An arginine sits midway along the site on this bacterial DUF2293 domain-containing protein, on a β-strand that pairs with the third strand of a 64-residue minibinder. In the starting design, that strand, the loop before it and the binder's helix all reach the arginine. Every structure and effect described here is computed by structure prediction, and no binding was measured.

Target sequence: MHCADLGHLVFLPRGDTALTRRSREESGLSVVVVRFNRRKSRYERQGVLVEEAALARAEARCLADAEARRRRRARDARHRTAQDERFAAAFAAEILRLLPGCPADRARAIAAHASARGSGRVGRSAAGRALSEGAVISAVVAAVRHVDTPYDQLLMSGVSRYEARRRIAPAVESVLLAWQDIGTDVG

Starting binder sequence: NDGVELKLYRGPHYIAIQFPVDEDEEVFFLLPPDATEAEIQRVMSLLKSNFGKIRKELLEAIRQ

A model of the two together, with the target as the first chain:
Amino acid sequence: MHCADLGHLVFLPRGDTALTRRSREESGLSVVVVRFNRRKSRYERQGVLVEEAALARAEARCLADAEARRRRRARDARHRTAQDERFAAAFAAEILRLLPGCPADRARAIAAHASARGSGRVGRSAAGRALSEGAVISAVVAAVRHVDTPYDQLLMSGVSRYEARRRIAPAVESVLLAWQDIGTDVG
Amino acid sequence: NDGVELKLYRGPHYIAIQFPVDEDEEVFFLLPPDATEAEIQRVMSLLKSNFGKIRKELLEAIRQ
Repeated sequence: MHCADLGHLVFLPRGDTALTRRSREESGLSVVVVRFNRRKSRYERQGVLVEEAALARAEARCLADAEARRRRRARDARHRTAQDERFAAAFAAEILRLLPGCPADRARAIAAHASARGSGRVGRSAAGRALSEGAVISAVVAAVRHVDTPYDQLLMSGVSRYEARRRIAPAVESVLLAWQDIGTDVG
Repeated sequence: NDGVELKLYRGPHYIAIQFPVDEDEEVFFLLPPDATEAEIQRVMSLLKSNFGKIRKELLEAIRQ
């Protein structure tokens, strides 16, 4: 009687831990091959015997996992870039809604900076805090301090952050008031 | 060819088949201790039927 109806066993040498584990999981019968190392006084695994079909299935799964990991990494990178762009556009639109007199290029720069800092990007932040009026106004105030006041000069001269903010507060308020469009006759 | 002699040992933790690779090498094929007689004979038959190829592969692996 020929043993063609039984699965063939094949030798898989040690080295690929994942392939070995999966092959043994897929195989009905698996045999561990060991050699006695006299110097270390212990047996050392040389590989396994597994069913040929089990090895083939395990190899296919290892390849599929590698391809899936590559596709996931590419998709996640593309998705993150698109998400950042959508966030920045929404942020700039909210600046202009609250402060219609803000120059469009200033609104875009402020929004791009907020996006680059990861404001609202930490996993769950887009759902929770990305476009609150408080966050938007805080970003605008920070930008106005650095661009439209001597705030940075005060800090470099040794003035405390608290005192520097107190001194330039009227200048920030003036800019924000100028950027608030007071419903003119636009119709 | 049935000229190959394989020694079988039964223990509490495994069933071992001693495979004659070289006079200096102690190589064993370890089956689960609850391996069925059919499974043991399947492995024995495989080792006998492919003796030369398996011996060559084991020697190459050992010498690396």

Each round makes changes to the reference, the best design so far, which at first is the starting binder.

## Round 1: E57A

Binder E57, on the helix, only grazes target F11. What, does E57A do to predicted binding?

Nothing. Alanine grazes F11 too, suggesting that the glutamate contributes little here. The reference stays.

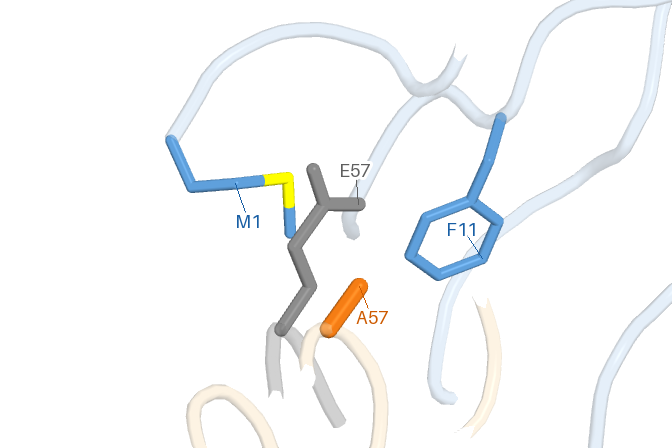
E57A near target M1 and F11, with the old side chain gray, the new one orange and target residues blue. Only one of the repeated predictions is pictured each time, with dashes for its possible hydrogen bonds; the text follows the consensus of the predictions, so the two can differ.

## Round 2: F28D and I62V

Binder F28, on the pairing strand, makes a backbone hydrogen bond with target V34 and rests against target Y43. On the helix, I62 lies against target R35. Do F28D and I62V cost any binding?

Yes, predicted binding falls, and neither is kept. V62 still meets R35. D28 retains the backbone bond but loses Y43, while binder E26 loses its links to target F36 and R38. Replacing an aromatic ring with a small charged group probably unsettles this stretch, though the changes are not tested apart.

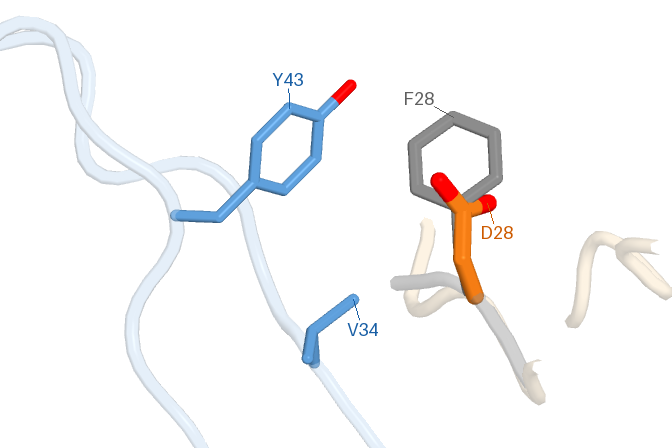
F28D beside target V34 and Y43.

## Round 3: I62Y

I62Y puts a ring in place of the binder isoleucine that touches target R35. Is this variant a poorer binder than the reference?

No, it is predicted to be about equivalent. Tyrosine also lies against R35, so the position seems to have room for a larger side chain. The reference keeps I62.

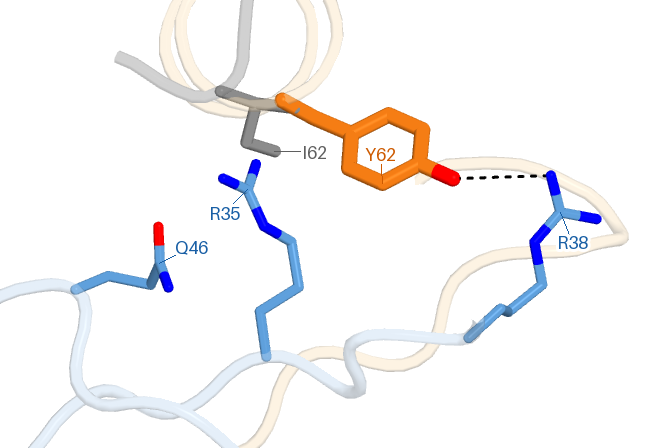
I62Y with target R35, R38 and Q46.

## Round 4: E26N and L30M

Binder E26 bonds to the backbone of target F36 and forms a salt bridge with target R38. Binder L30 pairs with the backbone of target V32 and touches V34. Do E26N and L30M enhance affinity, reduce it or leave it alone?

They leave predicted affinity about level and are set aside. M30 keeps leucine's contacts and adds packing against V32, whereas N26 gives up glutamate's links and just brushes target R35. Either those links are dispensable or the methionine compensates.

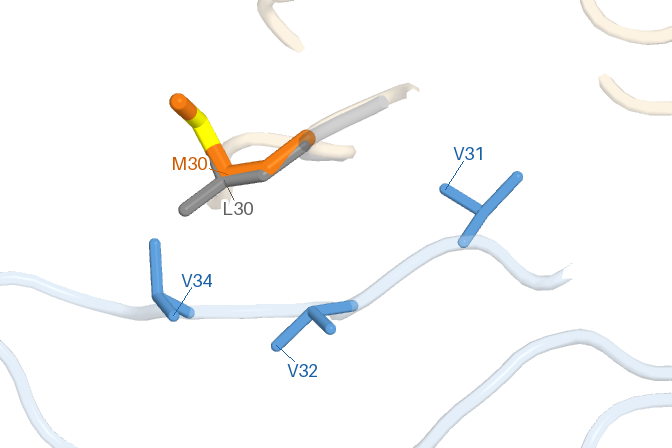
L30M with target V31, V32 and V34.

## Round 5: L30V

L30V shortens the same binder leucine, which bonds to target V32 and leans on V34. Is binding increased, decreased or unchanged?

Increased, in the prediction, and L30V enters the reference. Valine keeps the backbone bond but loses the V34 packing, and binder R42 gains a hydrogen bond to the backbone of target L6. The local contacts do not explain the gain, although β-branched valine favors strands and may steady the pairing.

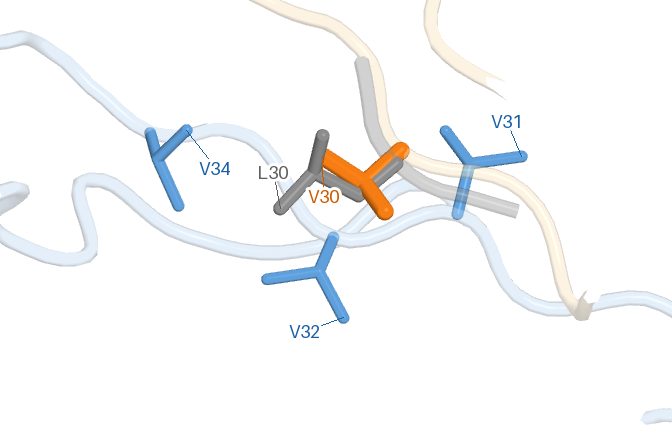
L30V with target V31, V32 and V34.

## Round 6: F29I and I62V

Binder F29 covers a hydrophobic patch of target V31, V33 and L49, while I62 meets target R35. What is the binding consequence of F29I with I62V?

Essentially none is predicted, so the reference stands. Both new residues keep the old partners, and nearby contacts are traded: binder V43, for example, reaches target L29 as binder E39 leaves it. The patch appears to accept a branched aliphatic group in place of a ring.

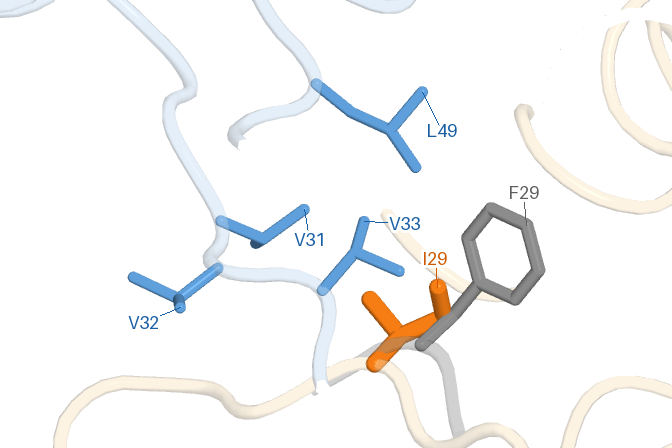
F29I among target V31, V32, V33 and L49.

## Round 7: Q18E and V27A

Binder Q18, on the second strand, has no lasting target contact, while V27, on the pairing strand, sits against target R35. Is there a price for Q18E with V27A?

Yes, modelled binding weakens, and both are dropped. E18 still makes no lasting contact. A27 loses R35 and only skims target V33 and V34, and binder R42 loses its bond to target L6. Reduced packing at position 27 is the likelier cause, though the added charge could contribute.

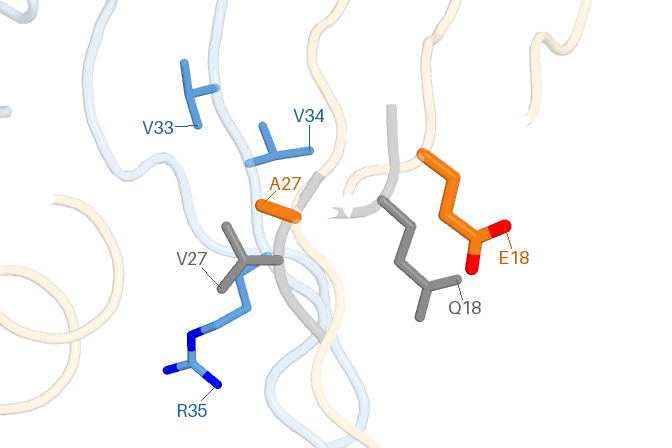
V27A and Q18E, shown with target V33, V34 and R35.

## Round 8: E26S and V27Q

Binder E26 links to target F36 and R38, and its neighbor V27 touches target R35. Do E26S and V27Q make a poorer binder?

Yes, a far poorer one by prediction, and the reference is retained. The binder cannot be placed reliably, so there are no contacts to interpret. Since position 26 tolerates asparagine in round 4, suspicion falls on exchanging the compact, nonpolar valine for a long, polar glutamine.

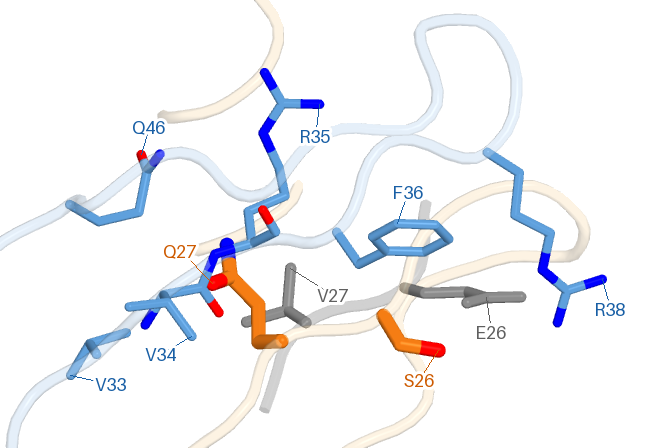
V27Q and E26S with target V33, V34, R35, F36, R38 and Q46.

## Round 9: P32Y and L46M

Binder P32, in the loop after the pairing strand, rests on target L29, and L46, on the helix, meets target L9. Is P32Y with L46M affinity-enhancing, affinity-reducing or neutral?

Affinity-reducing, as computed, and neither carries forward. M46 keeps L9 and adds target L49, but Y32 leaves L29 for glancing contact with target R24 and S30. Losing a rigid proline that fits against L29 may outweigh anything methionine adds.

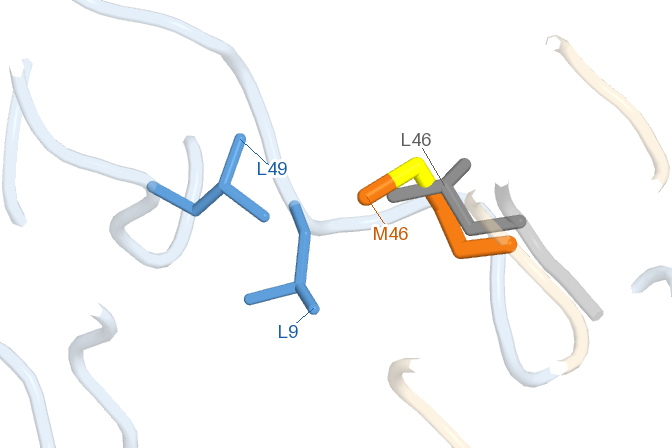
L46M with target L9 and L49.

## Round 10: I54F and E57A

On the binder's helix, I54 makes no consistent target contact and E57 brushes target F11. Does binding rise, fall or hold with I54F and E57A?

It is predicted to rise, and both join the reference. F54 reaches target F11 and L49, and binder A57, L58 and A61 now settle against F11 too. Because E57A alone is neutral in round 1, the new ring probably drives the gain by bridging a hydrophobic gap, perhaps helped by the smaller alanine.

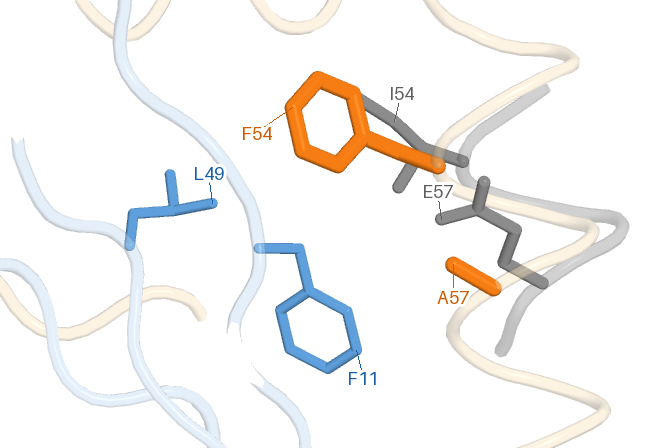
I54F and E57A with target F11 and L49.

## Round 11: V27L and F29M

Binder V27 touches target R35, and F29 covers target V31, V33 and L49. How would one sum up the effect of V27L with F29M?

A large decline in predicted binding, so both are discarded. The new residues keep those partners, and L27 adds V33. However, binder E26 loses its backbone bond to target F36, and binder P32 and E39 leave target L29. These more flexible side chains may seat the strand less well, though neither can be blamed alone.

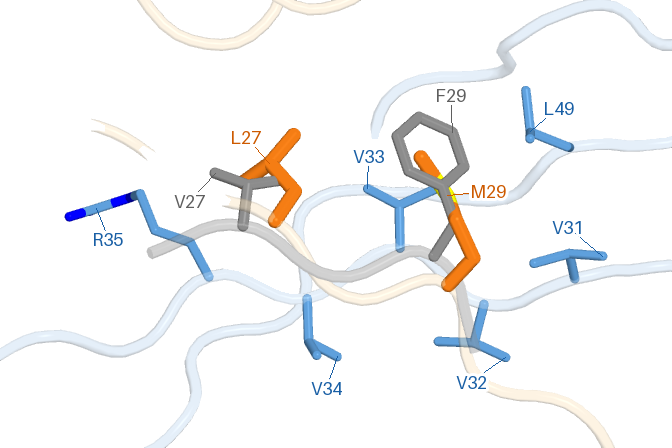
F29M and V27L with target V31 through R35 and L49.

## Round 12: F28L and L58H

Binder F28 bonds to target V34 and lies against Y43, while binder L58 rests on target F11. Do F28L and L58H sacrifice any binding?

Yes, binding is expected to weaken, and the reference stays. L28 keeps the backbone bond and touches V34 and Y43, but H58 leaves F11 and scarcely reaches target V33. The binder shifts, parting its F54 from target L49 and its A57 from F11. A polar histidine plausibly disrupts this hydrophobic cluster, and the missing ring at 28 may also matter.

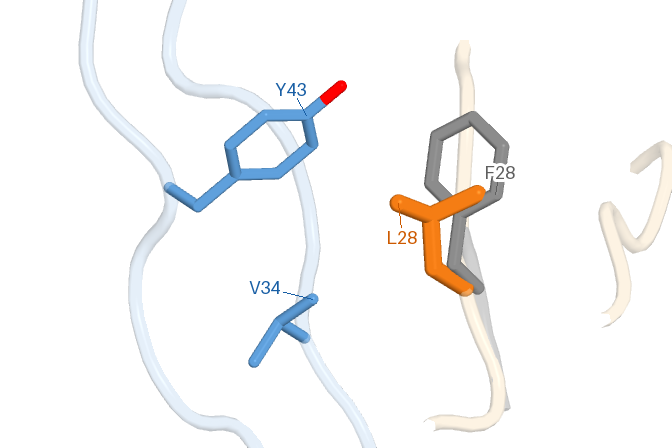
F28L beside target V34 and Y43.

## Round 13: E26P and F28A

Binder E26 engages target F36 and R38, and F28 engages target V34 and Y43. Is the variant with E26P and F28A a weaker binder?

Yes, it is predicted to be much weaker and is not kept. Both positions retain their backbone bonds, and P26 nestles against F36, but the R38 salt bridge and Y43 packing disappear. Binder P32 and A57 also lose their packing. Stripping away the ring is a likely cause, possibly compounded by proline's poor fit to strands.

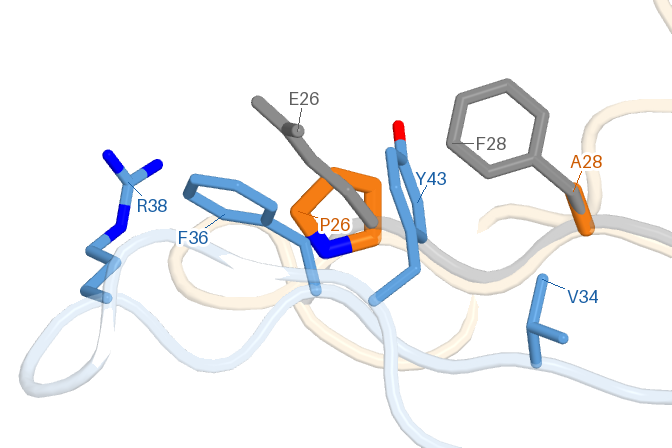
E26P and F28A with target V34, F36, R38 and Y43.

## Round 14: E39K and L46F

On the binder's helix, E39 touches target L29 and L46 touches target L9. Do E39K and L46F count as enhancing, reducing or neutral for affinity?

Reducing, according to the model, so the reference is unchanged. K39 still meets L29, and F46 spreads over target H8, L9 and L49, but binder P32 comes off L29 and binder A57 off target F11. The bulky ring may nudge the helix out of place, though the charge reversal could also be responsible.

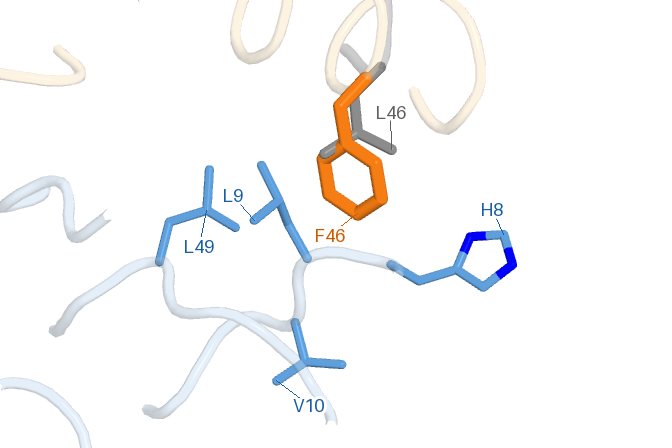
L46F with target H8, L9, V10 and L49.

## Round 15: L46T and A61V

Binder L46 lies against target L9. Near the helix's end, A61 touches target F11 and hydrogen-bonds through its backbone to target R14. With L46T and A61V, is binding increased, decreased or unchanged?

Predicted binding is increased, and both enter the reference. V61 keeps alanine's contacts and also presses against target P13, R14 and Q46. T46 stays on L9, now joined by binder R42. Valine seems to fill spare space, while the smaller threonine may let the helix settle, and either could account for the gain.

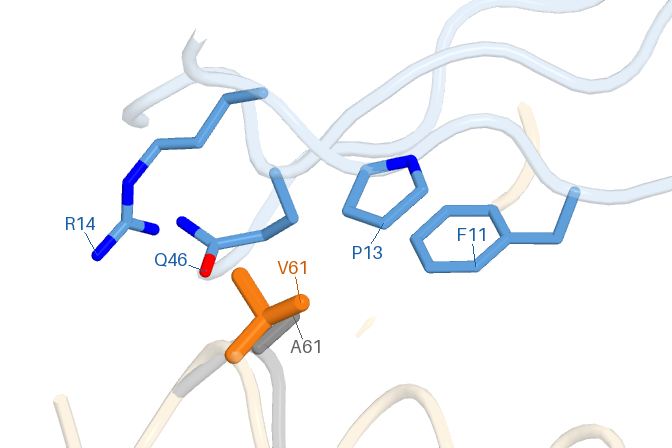
A61V among target F11, P13, R14 and Q46.

## Round 16: E26M and L59K

Binder E26 has its backbone bond to target F36 and salt bridge to R38, while L59, on the helix, has no stable target contact. What difference do E26M and L59K make to binding?

Practically none in the prediction, and the reference holds. M26 keeps the backbone bond and trades the salt bridge for packing against F36, apparently an even exchange. K59 likewise makes no stable contact.

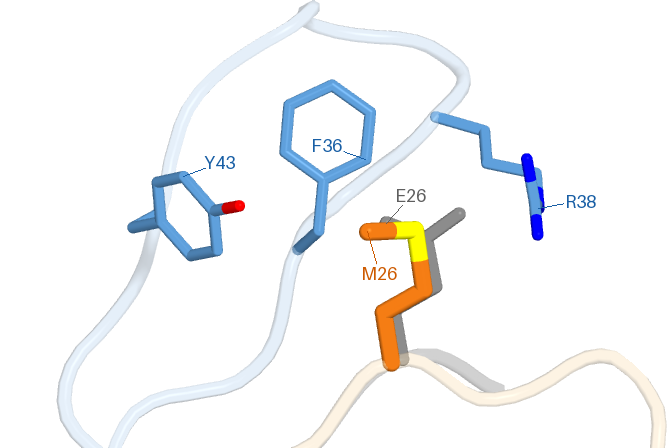
E26M with target F36, R38 and Y43.

## Which design ranks highest?

The reference from round 15, carrying L30V, L46T, I54F, E57A and A61V, ranks far above the start in predicted binding, and its interface is modelled with confidence.

Final binder sequence: NDGVELKLYRGPHYIAIQFPVDEDEEVFFVLPPDATEAEIQRVMSTLKSNFGKFRKALLEVIRQ

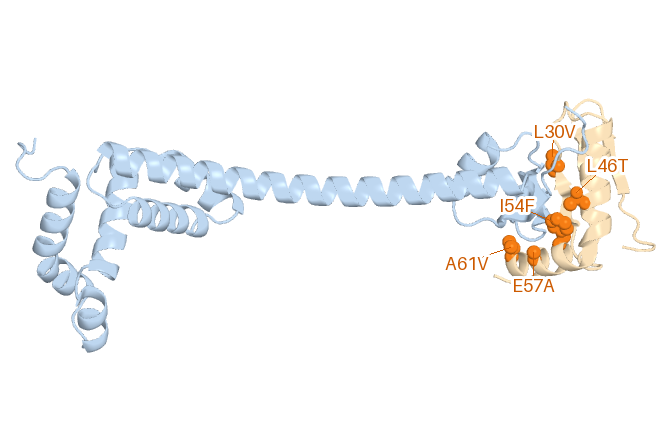
The whole final complex, with the target pale blue, the binder pale orange and side chains that differ from the start as orange spheres.

## What does this target want from a binder?

The predictions favor a strand whose backbone, at binder positions 26, 28 and 30, pairs with target F36, V34 and V32. Along it, they favor a compact valine at 27 against target R35, an aromatic ring at 28 against target Y43, phenylalanine or isoleucine at 29 over the hydrophobic patch, and valine at 30. Proline at 32 then meets target L29. The salt bridge from position 26 appears replaceable.

On the binder's helix, they favor a nonpolar face around target F11, with phenylalanine at 54, alanine at 57, leucine at 58 and valine at 61. A modest side chain such as threonine suffices at 46 against target L9, and 62 accepts isoleucine or tyrosine.

The warnings come from paired changes, so individual blame is uncertain. The predictions disfavor removing the ring at 28, replacing valine at 27 or proline at 32, putting a polar residue at 58, and placing a longer or bulkier one at 46, even when it touches more of the target.